User: A phenylalanine on a strand stands out in the site this minibinder covers on its target, a DUF4258 domain-containing protein from an Acidiferrobacteraceae bacterium.

Target: MNISRYSKCNKTMPDDNVIQLPSLSADEAEQYIKDIARTSRRVFFAPHAKQRMVERHVTRKEVIDCLGRFRFFEEPNWSLNHGNWQMTIESQSIDAFLRIGLSLGNKTQDEDGKANYILIITVIDL

Starting binder: MSEEQREALRELKRLIEEHKPRMRPLFQEMIEEAEREGDEEKARNLREAYRGQYRFQQGFIARIDAALAQ

Here is the predicted structure of the unmutated complex.
């Protein structure tokens, strides 16, 4: 469950003065996604996403290509349950119009924060 | 802090604790797959991603607890 869904269900949620949530703009997220997708080694596919891709005949390459050119269907929001940003993008591939649910990890490393990752959570062929 | 805000924090903590165990098997499955593929860099990155997420969730729960204790 992500924070945006949680916020919709409960108007009495604590404000920023009590608990401060990490922020990530859509423009920042877009740049991170495109940068990470260039290497593909930091794009991970959850088992559910892999199953959907097999069922719908969507390739890893098609998903990676969509990460290079997309619009947001659901802009980034912080998922308290998962501790990462979650979002949904849409993009036209050669053979399909895809809606992709993904999370963008800004992991805490002891190093200079070099590694970010994308976790592909679900893929929907529209 | 109002009692309504306190209840919201308790509910939020409960939701985090309810979902936290589900992330472990997900990352374990992906890590095991990377290991079977011989991709040590991918497996390392996945372990780091899981560890960072776990630490963040623990830290967030601690902040909720501190706010409730004041």
């Amino acid at each position: 469950m992500n924070i945006s869904r949680y916020s919709k269900c409960n108007k009495t949620m604590p404000d920023d003065n009590v608990i401060q949530l990490p922020s990530l703009s859509a423009d920042e997220a877009e740049q991170y996604i495109k940068d990470i997708a260039r290497t593909s080694r930091r794009v991970f596919f959850a088992p559910h996403a892999k199953q959907r891709m097999v069922e719908r005949h969507v390739t890893r390459k098609e998903v990676i290509d969509c990460l290079g050119r997309f619009r947001f269907f659901e802009e980034p929001n912080w998922s308290l349950n998962h501790g990462n940003w979650q979002m949904t993008i849409e993009s036209q591939s050669i053979d399909a119009f895809l809606r992709i649910g993904l999370s963008l990890g800004n992991k805490t490393q002891d190093e200079d924060g070099k590694a970010n990752y994308i976790l592909i959570i679900t893929v929907i062929d529209l | 802090m109002s009692e309504e805000q306190r209840e919201a924090l308790r509910e939020l903590k409960r939701l985090i604790e309810e979902h936290k165990p589900r992330m472990r098997p997900l990352f374990q499955e992906m890590i095991e797959e990377a290991e079977r593929e011989g991709d040590e860099e991918k497996a390392r990155n996945l372990r780091e991603a899981y560890r960072g997420q776990y630490r963040f969730q623990q830290g967030f729960i601690a902040r909720i607890d501190a706010a409730l204790a004041q």

Reply: That is the target's Phe44, which meets Asn45 and Leu46 on the second of the binder's two helices. All structures and outcomes here are computed rather than measured.

User: What is the impact of Leu26→His on this binder's binding strength?

Reply: Predicted strength decreases. Leu26, in helix 1, rests against the target's Pro47, and with histidine the binder has no reliable placement. A polar ring probably suits that nonpolar contact less well. The starting design remains the current lead.

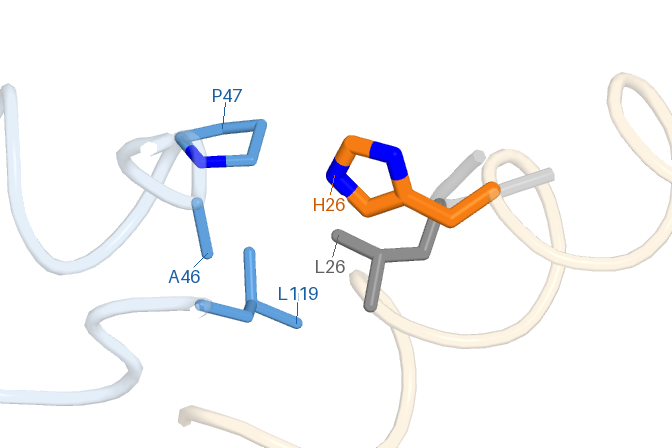
Leu26→His, with the old side chain gray, the new one orange, and the target's Ala46, Pro47 and Leu119 blue. The close-ups each come from a single predicted structure, whose polar contacts are dashed; some don't hold up in repeat predictions, and the text doesn't count them.

User: True or false: Arg63→Tyr makes this a weaker binder.

Reply: True, it is predicted to become weaker. Arg63, in helix 2, only grazes the target's Ile19, yet the tyrosine candidate cannot be positioned with confidence. So light a contact does not explain the loss.

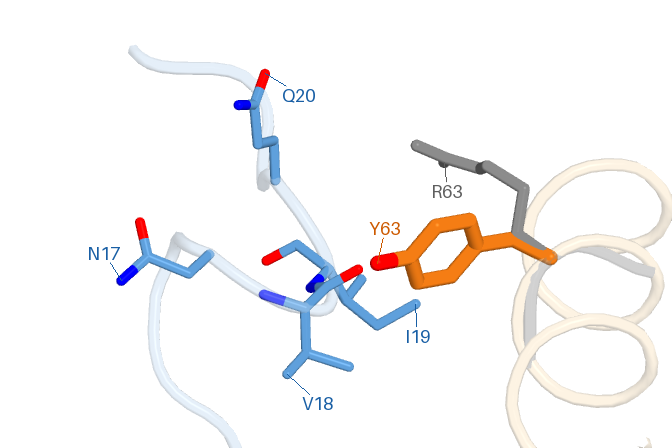
Arg63→Tyr, overlaid on the earlier pose, near the target's Ile19 and Gln20.

User: Does Glu48→Asp sacrifice binding strength?

Reply: No, modelled strength improves, and the change is carried forward. Glu48, in helix 2, lies against the target's Lys107, whereas the shorter aspartate keeps the charge but has no lasting partner. The contacts leave this gain unexplained.

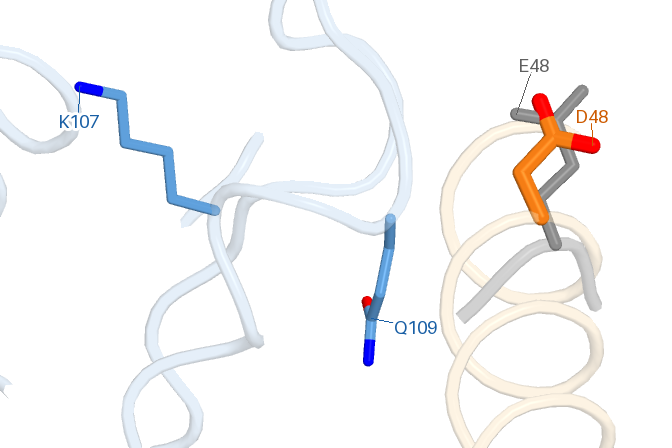
Glu48→Asp beside the target's Lys107 and Gln109.

User: Should Lys20→Ser go into the affinity-maturation round?

Reply: It is optional; predicted binding seems unaffected. Lys20, in helix 1, just brushes the target's Asn81. Serine gives up that touch, and the binder's Leu26 leaves the target's Pro47, apparently at little cost. The current lead keeps lysine.

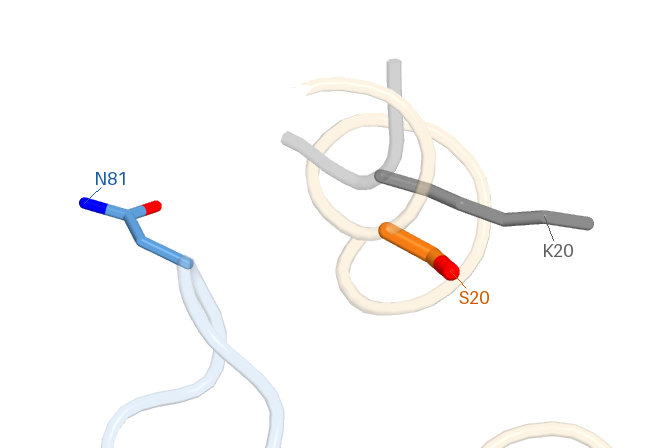
Lys20→Ser near the target's Asn81.

User: Would the Glu41→Leu candidate bind more weakly than the current lead, or more strongly?

Reply: Far more weakly, the predictions suggest. Glu41, in helix 2, forms a salt bridge with the target's Arg41. Leucine cannot pair with that positive charge, which may be why no dependable binding arrangement emerges.

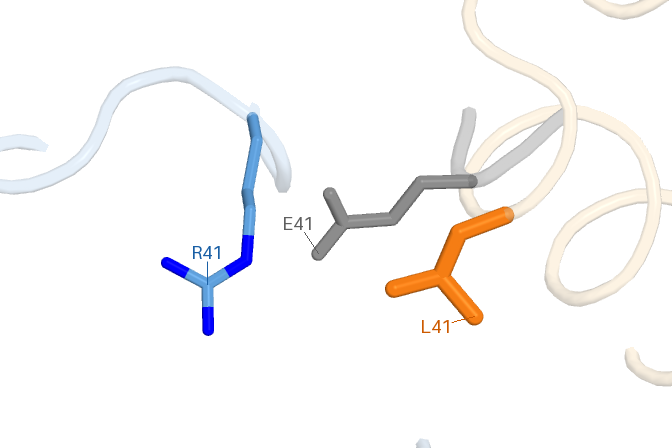
Glu41→Leu, overlaid on the earlier pose, beside the target's Arg41.

User: How do Ile16→Met, Glu29→Asp and Gln53→Arg together affect binding strength?

Reply: Computed strength falls sharply. In the current lead, Ile16 skims the target's Leu80 and Asn81, Glu29 leans on its Pro47, and Gln53 hydrogen-bonds to its His82 backbone. The candidate, altered in both helices, has no reliable placement, and no single change can be blamed.

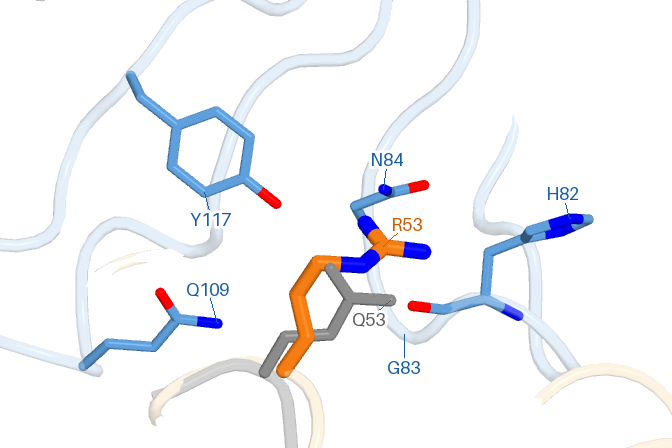
Gln53→Arg, overlaid on the earlier pose, near the target's His82, Gly83 and Asn84.

User: True or false: combining Leu15→Ile, Glu29→Phe and Arg63→Thr weakens the binder.

Reply: True, and the predicted loss is large. Leu15, in helix 1, lightly touches the target's Asn81, while Glu29 and Arg63 sit against the target's Pro47 and Ile19 respectively. How the candidate docks is uncertain, and the three effects cannot be separated.

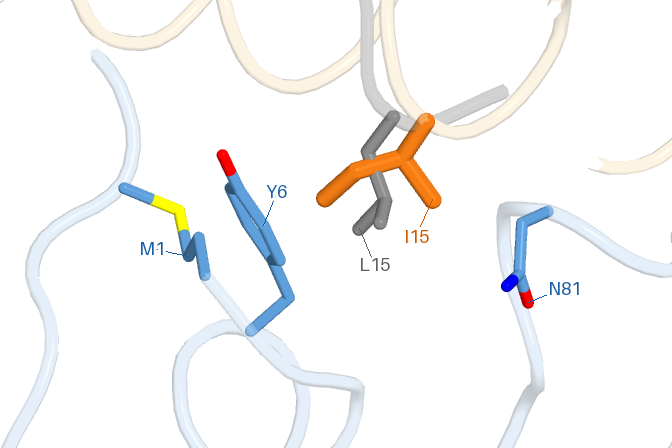
Leu15→Ile, overlaid on the earlier pose, near the target's Tyr6 and Asn81.

User: Does Phe27→Lys sacrifice binding strength?

Reply: Yes, a great deal of predicted strength. Phe27, in helix 1, presses against the target's Tyr117, and with lysine no convincing complex emerges. A flexible, charged side chain is probably a poor substitute for contact between aromatic rings.

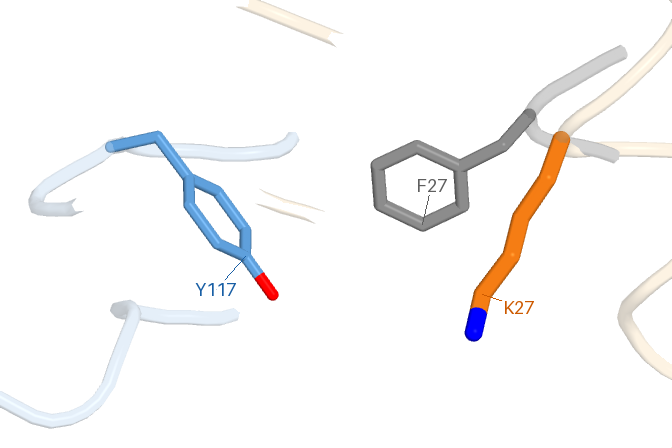
Phe27→Lys, overlaid on the earlier pose, beside the target's Tyr117.

User: Should Glu33→Gly, Glu41→His and Arg63→Ser go into affinity maturation together?

Reply: No; they are expected to undermine binding badly. Glu33, in helix 1, and Glu41 form salt bridges with the target's Lys50 and Arg41, and Arg63 covers its Ile19. The candidate's placement is unresolved. Losing both acids could matter, as could glycine loosening a helix, but neither cause is isolated.

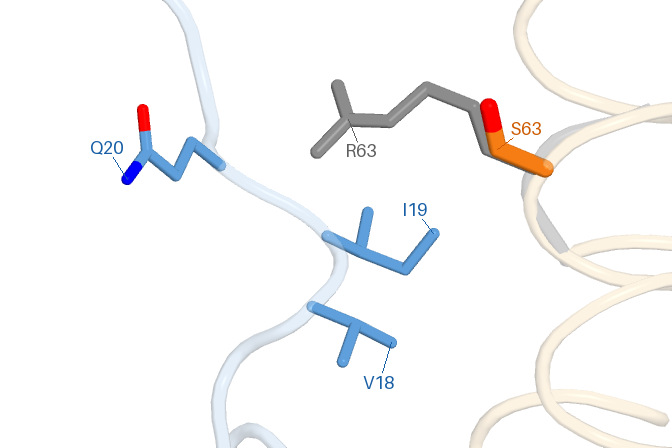
Arg63→Ser, overlaid on the earlier pose, near the target's Val18, Ile19 and Gln20.

User: Would Lys42→Tyr bind more weakly than the current lead, or more strongly?

Reply: More strongly, by prediction, so it is kept. Lys42, in helix 2, holds a positive charge near the target's like-charged Lys50. Tyrosine instead lies against the target's Phe44 and hydrogen-bonds to its Phe45 backbone, plausibly replacing repulsion with attraction.

The binder also shifts. Its Leu15 and Ala49 reach the target's Leu80 and Phe44, and its Asn45 bonds to the target's Arg41 backbone. In exchange, Gln53 loses its bond to the target's His82, and Phe56 leaves the target's Pro22.

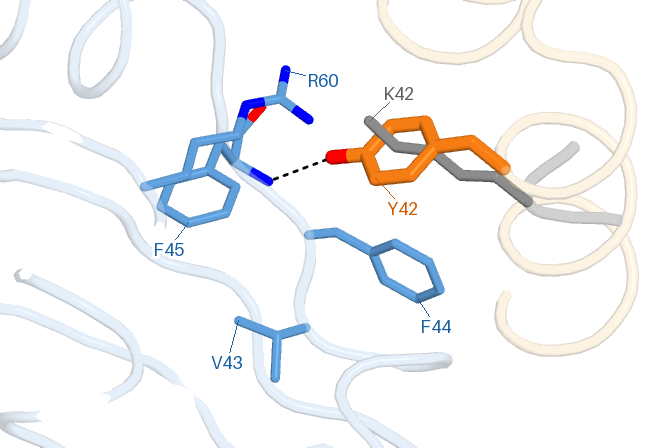
Lys42→Tyr with the target's Val43, Phe44, Phe45 and Arg60.

User: What is the combined impact of Glu17→Leu, His19→Asn and Glu29→Gln?

Reply: Predicted binding strength increases, and all three helix 1 changes join the current lead. His19 rests on the target's Asn81, whereas asparagine hydrogen-bonds to the target's Leu80 backbone and fits against its His82 and Gly83. Position 17 has no steady target contact either way, and position 29 stays on the target's Pro47.

Elsewhere, the binder's Leu12 meets the target's Trp78, and Gln53 bonds to the target's Asn84. A small amide at position 19 may suit this loop's backbone, but the credit belongs to the set.

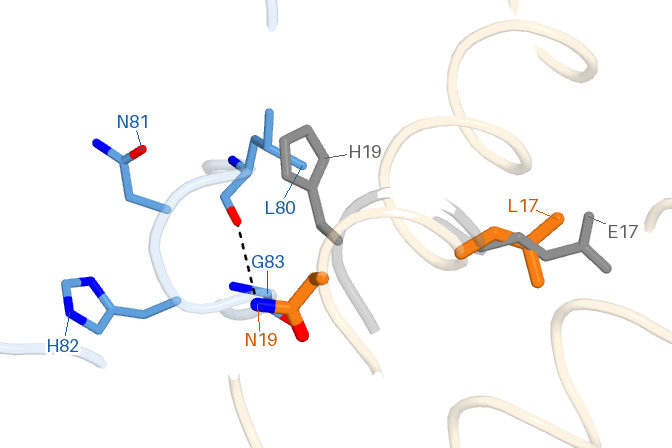
His19→Asn and Glu17→Leu with the target's Leu80, Asn81, His82 and Gly83.

User: True or false: Phe27→Ile makes the binder weaker.

Reply: True, modelled binding weakens. Isoleucine loses phenylalanine's contact with the target's Tyr117. The binder moves, gaining contacts that include the target's Ala46 and Leu80, but Gln29 leaves the target's Pro47 and the bond to the target's Asn84 disappears. Since lysine also fares poorly, the ring's shape and reach probably matter beyond being nonpolar.

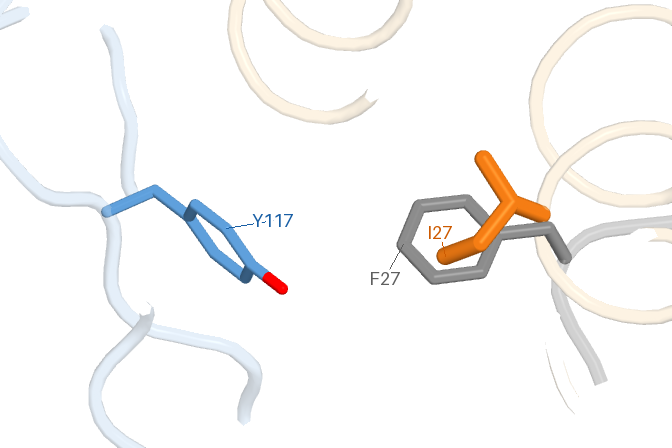
Phe27→Ile beside the target's Tyr117.

User: Does Arg63→Leu sacrifice binding strength?

Reply: Yes, computed strength drops. Both side chains contact the target's Ile19, so the local packing offers no explanation. Farther away, the binder's Met23 gains the target's His82, while Leu12 and Gln53 lose the target's Trp78 and Asn84. Taken with the tyrosine result, this suggests that arginine's charged, hydrogen-bonding tip is useful.

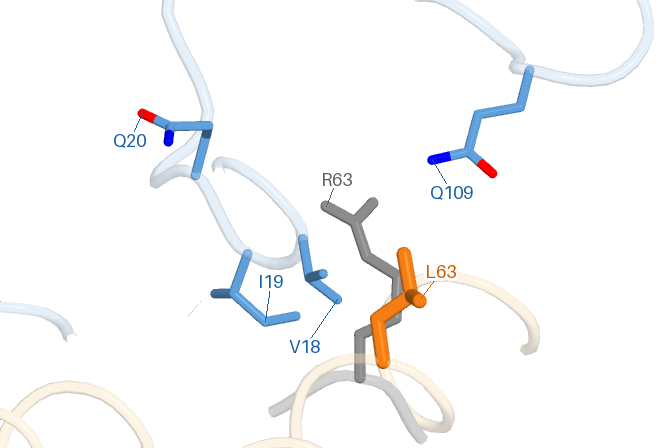
Arg63→Leu near the target's Val18, Ile19 and Gln20.

User: Should Ile64→Glu go into the affinity-maturation round?

Reply: No; it seems to undermine predicted binding. Ile64, in helix 2, nestles against the target's Ile19, while glutamate makes no lasting contact. A charged group is likely a poor match for that hydrocarbon surface.

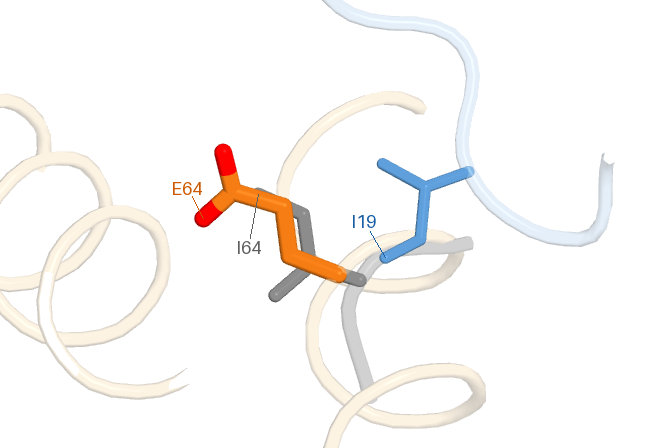
Ile64→Glu beside the target's Ile19.

User: Would Pro25→Ala bind more weakly than the current lead, or more strongly?

Reply: More strongly, according to the predictions, and it is carried forward. Neither residue has a steady target contact, but proline strains helices and alanine favors them, so helix 1 may settle better. The binder's Met1 now meets the target's Val18, and Gln5 hydrogen-bonds to the backbone and side chain of the target's Asp15. Leu12 and Gln53 again lose the target's Trp78 and Asn84, so those contacts appear dispensable.

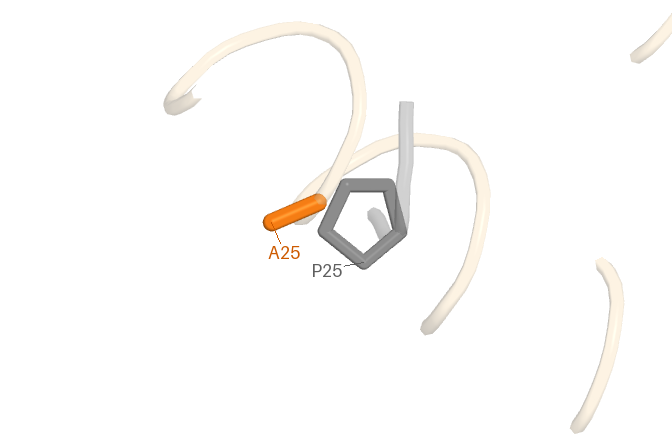
Pro25→Ala, with no target residue close enough to be drawn.

User: What does Glu4→Ala do to binding strength?

Reply: Predicted strength is essentially unaffected. Neither side chain engages the target from this spot early in helix 1. The binder's Ala8 picks up the target's Met13 without clear benefit, and the current lead keeps glutamate.

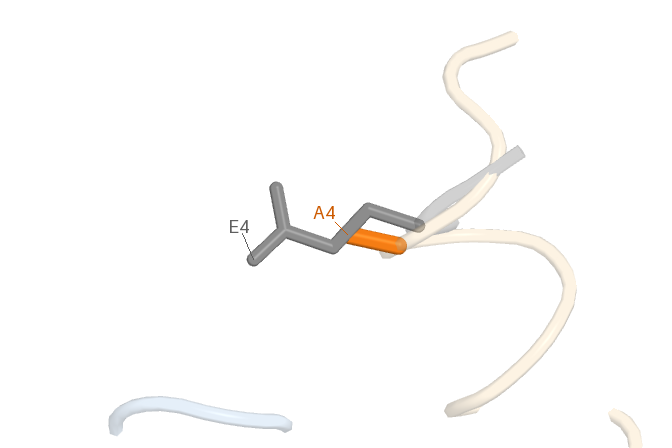
Glu4→Ala, with no target residue near enough to show.

User: True or false: Ile16→Thr makes the binder weaker.

Reply: False; modelled binding hardly shifts. Ile16 only grazes the target's Leu80, and threonine has no steady partner. The binder's Arg22 gains a bond to the target's Asn81 backbone, perhaps offsetting packing lost elsewhere against the target's Leu80, Asn81 and Ile19. Isoleucine stays.

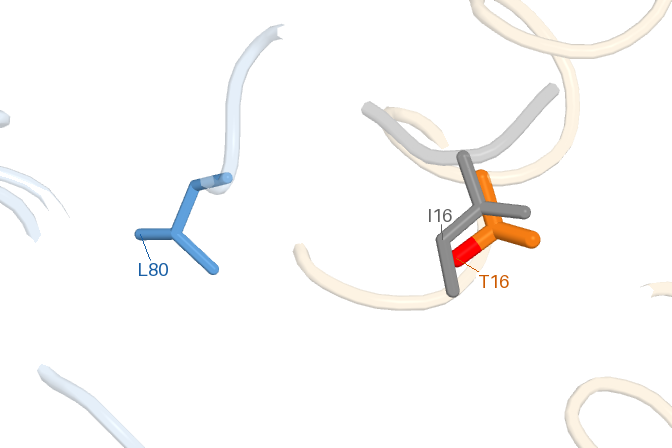
Ile16→Thr near the target's Leu80.

User: Which design is best overall?

Reply: The one carrying Glu17→Leu, His19→Asn, Pro25→Ala, Glu29→Gln, Lys42→Tyr and Glu48→Asp. Its interface is confidently modelled, and it is predicted to bind far better than the starting design.

Its sequence: MSEEQREALRELKRLILENKPRMRALFQQMIEEAEREGDEEYARNLRDAYRGQYRFQQGFIARIDAALAQ

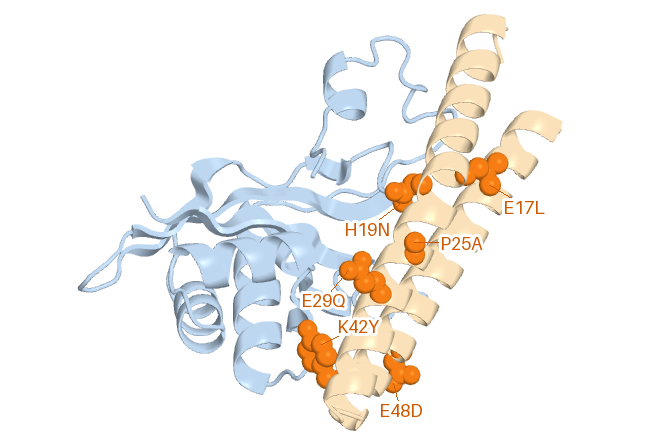
The whole final complex, with the target pale blue, the binder pale orange and the side chains that differ from the start as orange spheres.

User: What does this target want from a binder?

Reply: The predictions favor aromatic side chains against the target's strands: Phe27 on the target's Tyr117, and Tyr42 on its Phe44, supported by the binder's Asn45, Leu46 and Ala49. They favor nonpolar Leu26 and Ile64 against the target's Pro47 and Ile19, and acidic Glu41 opposite its Arg41. Glu33 similarly pairs with the target's Lys50, though it is never changed alone.

Arginine is preferred at binder position 63, where it ends up hydrogen-bonding to the target's Gln20 backbone. Ala25 and Asp48 appear to help indirectly, while Leu17, Asn19 and Gln29 are supported only as a group.

The predictions argue against placing a positive charge near the target's Lys50, removing the acid facing its Arg41, giving up the ring at binder position 27, or putting polar side chains at binder positions 26 and 64.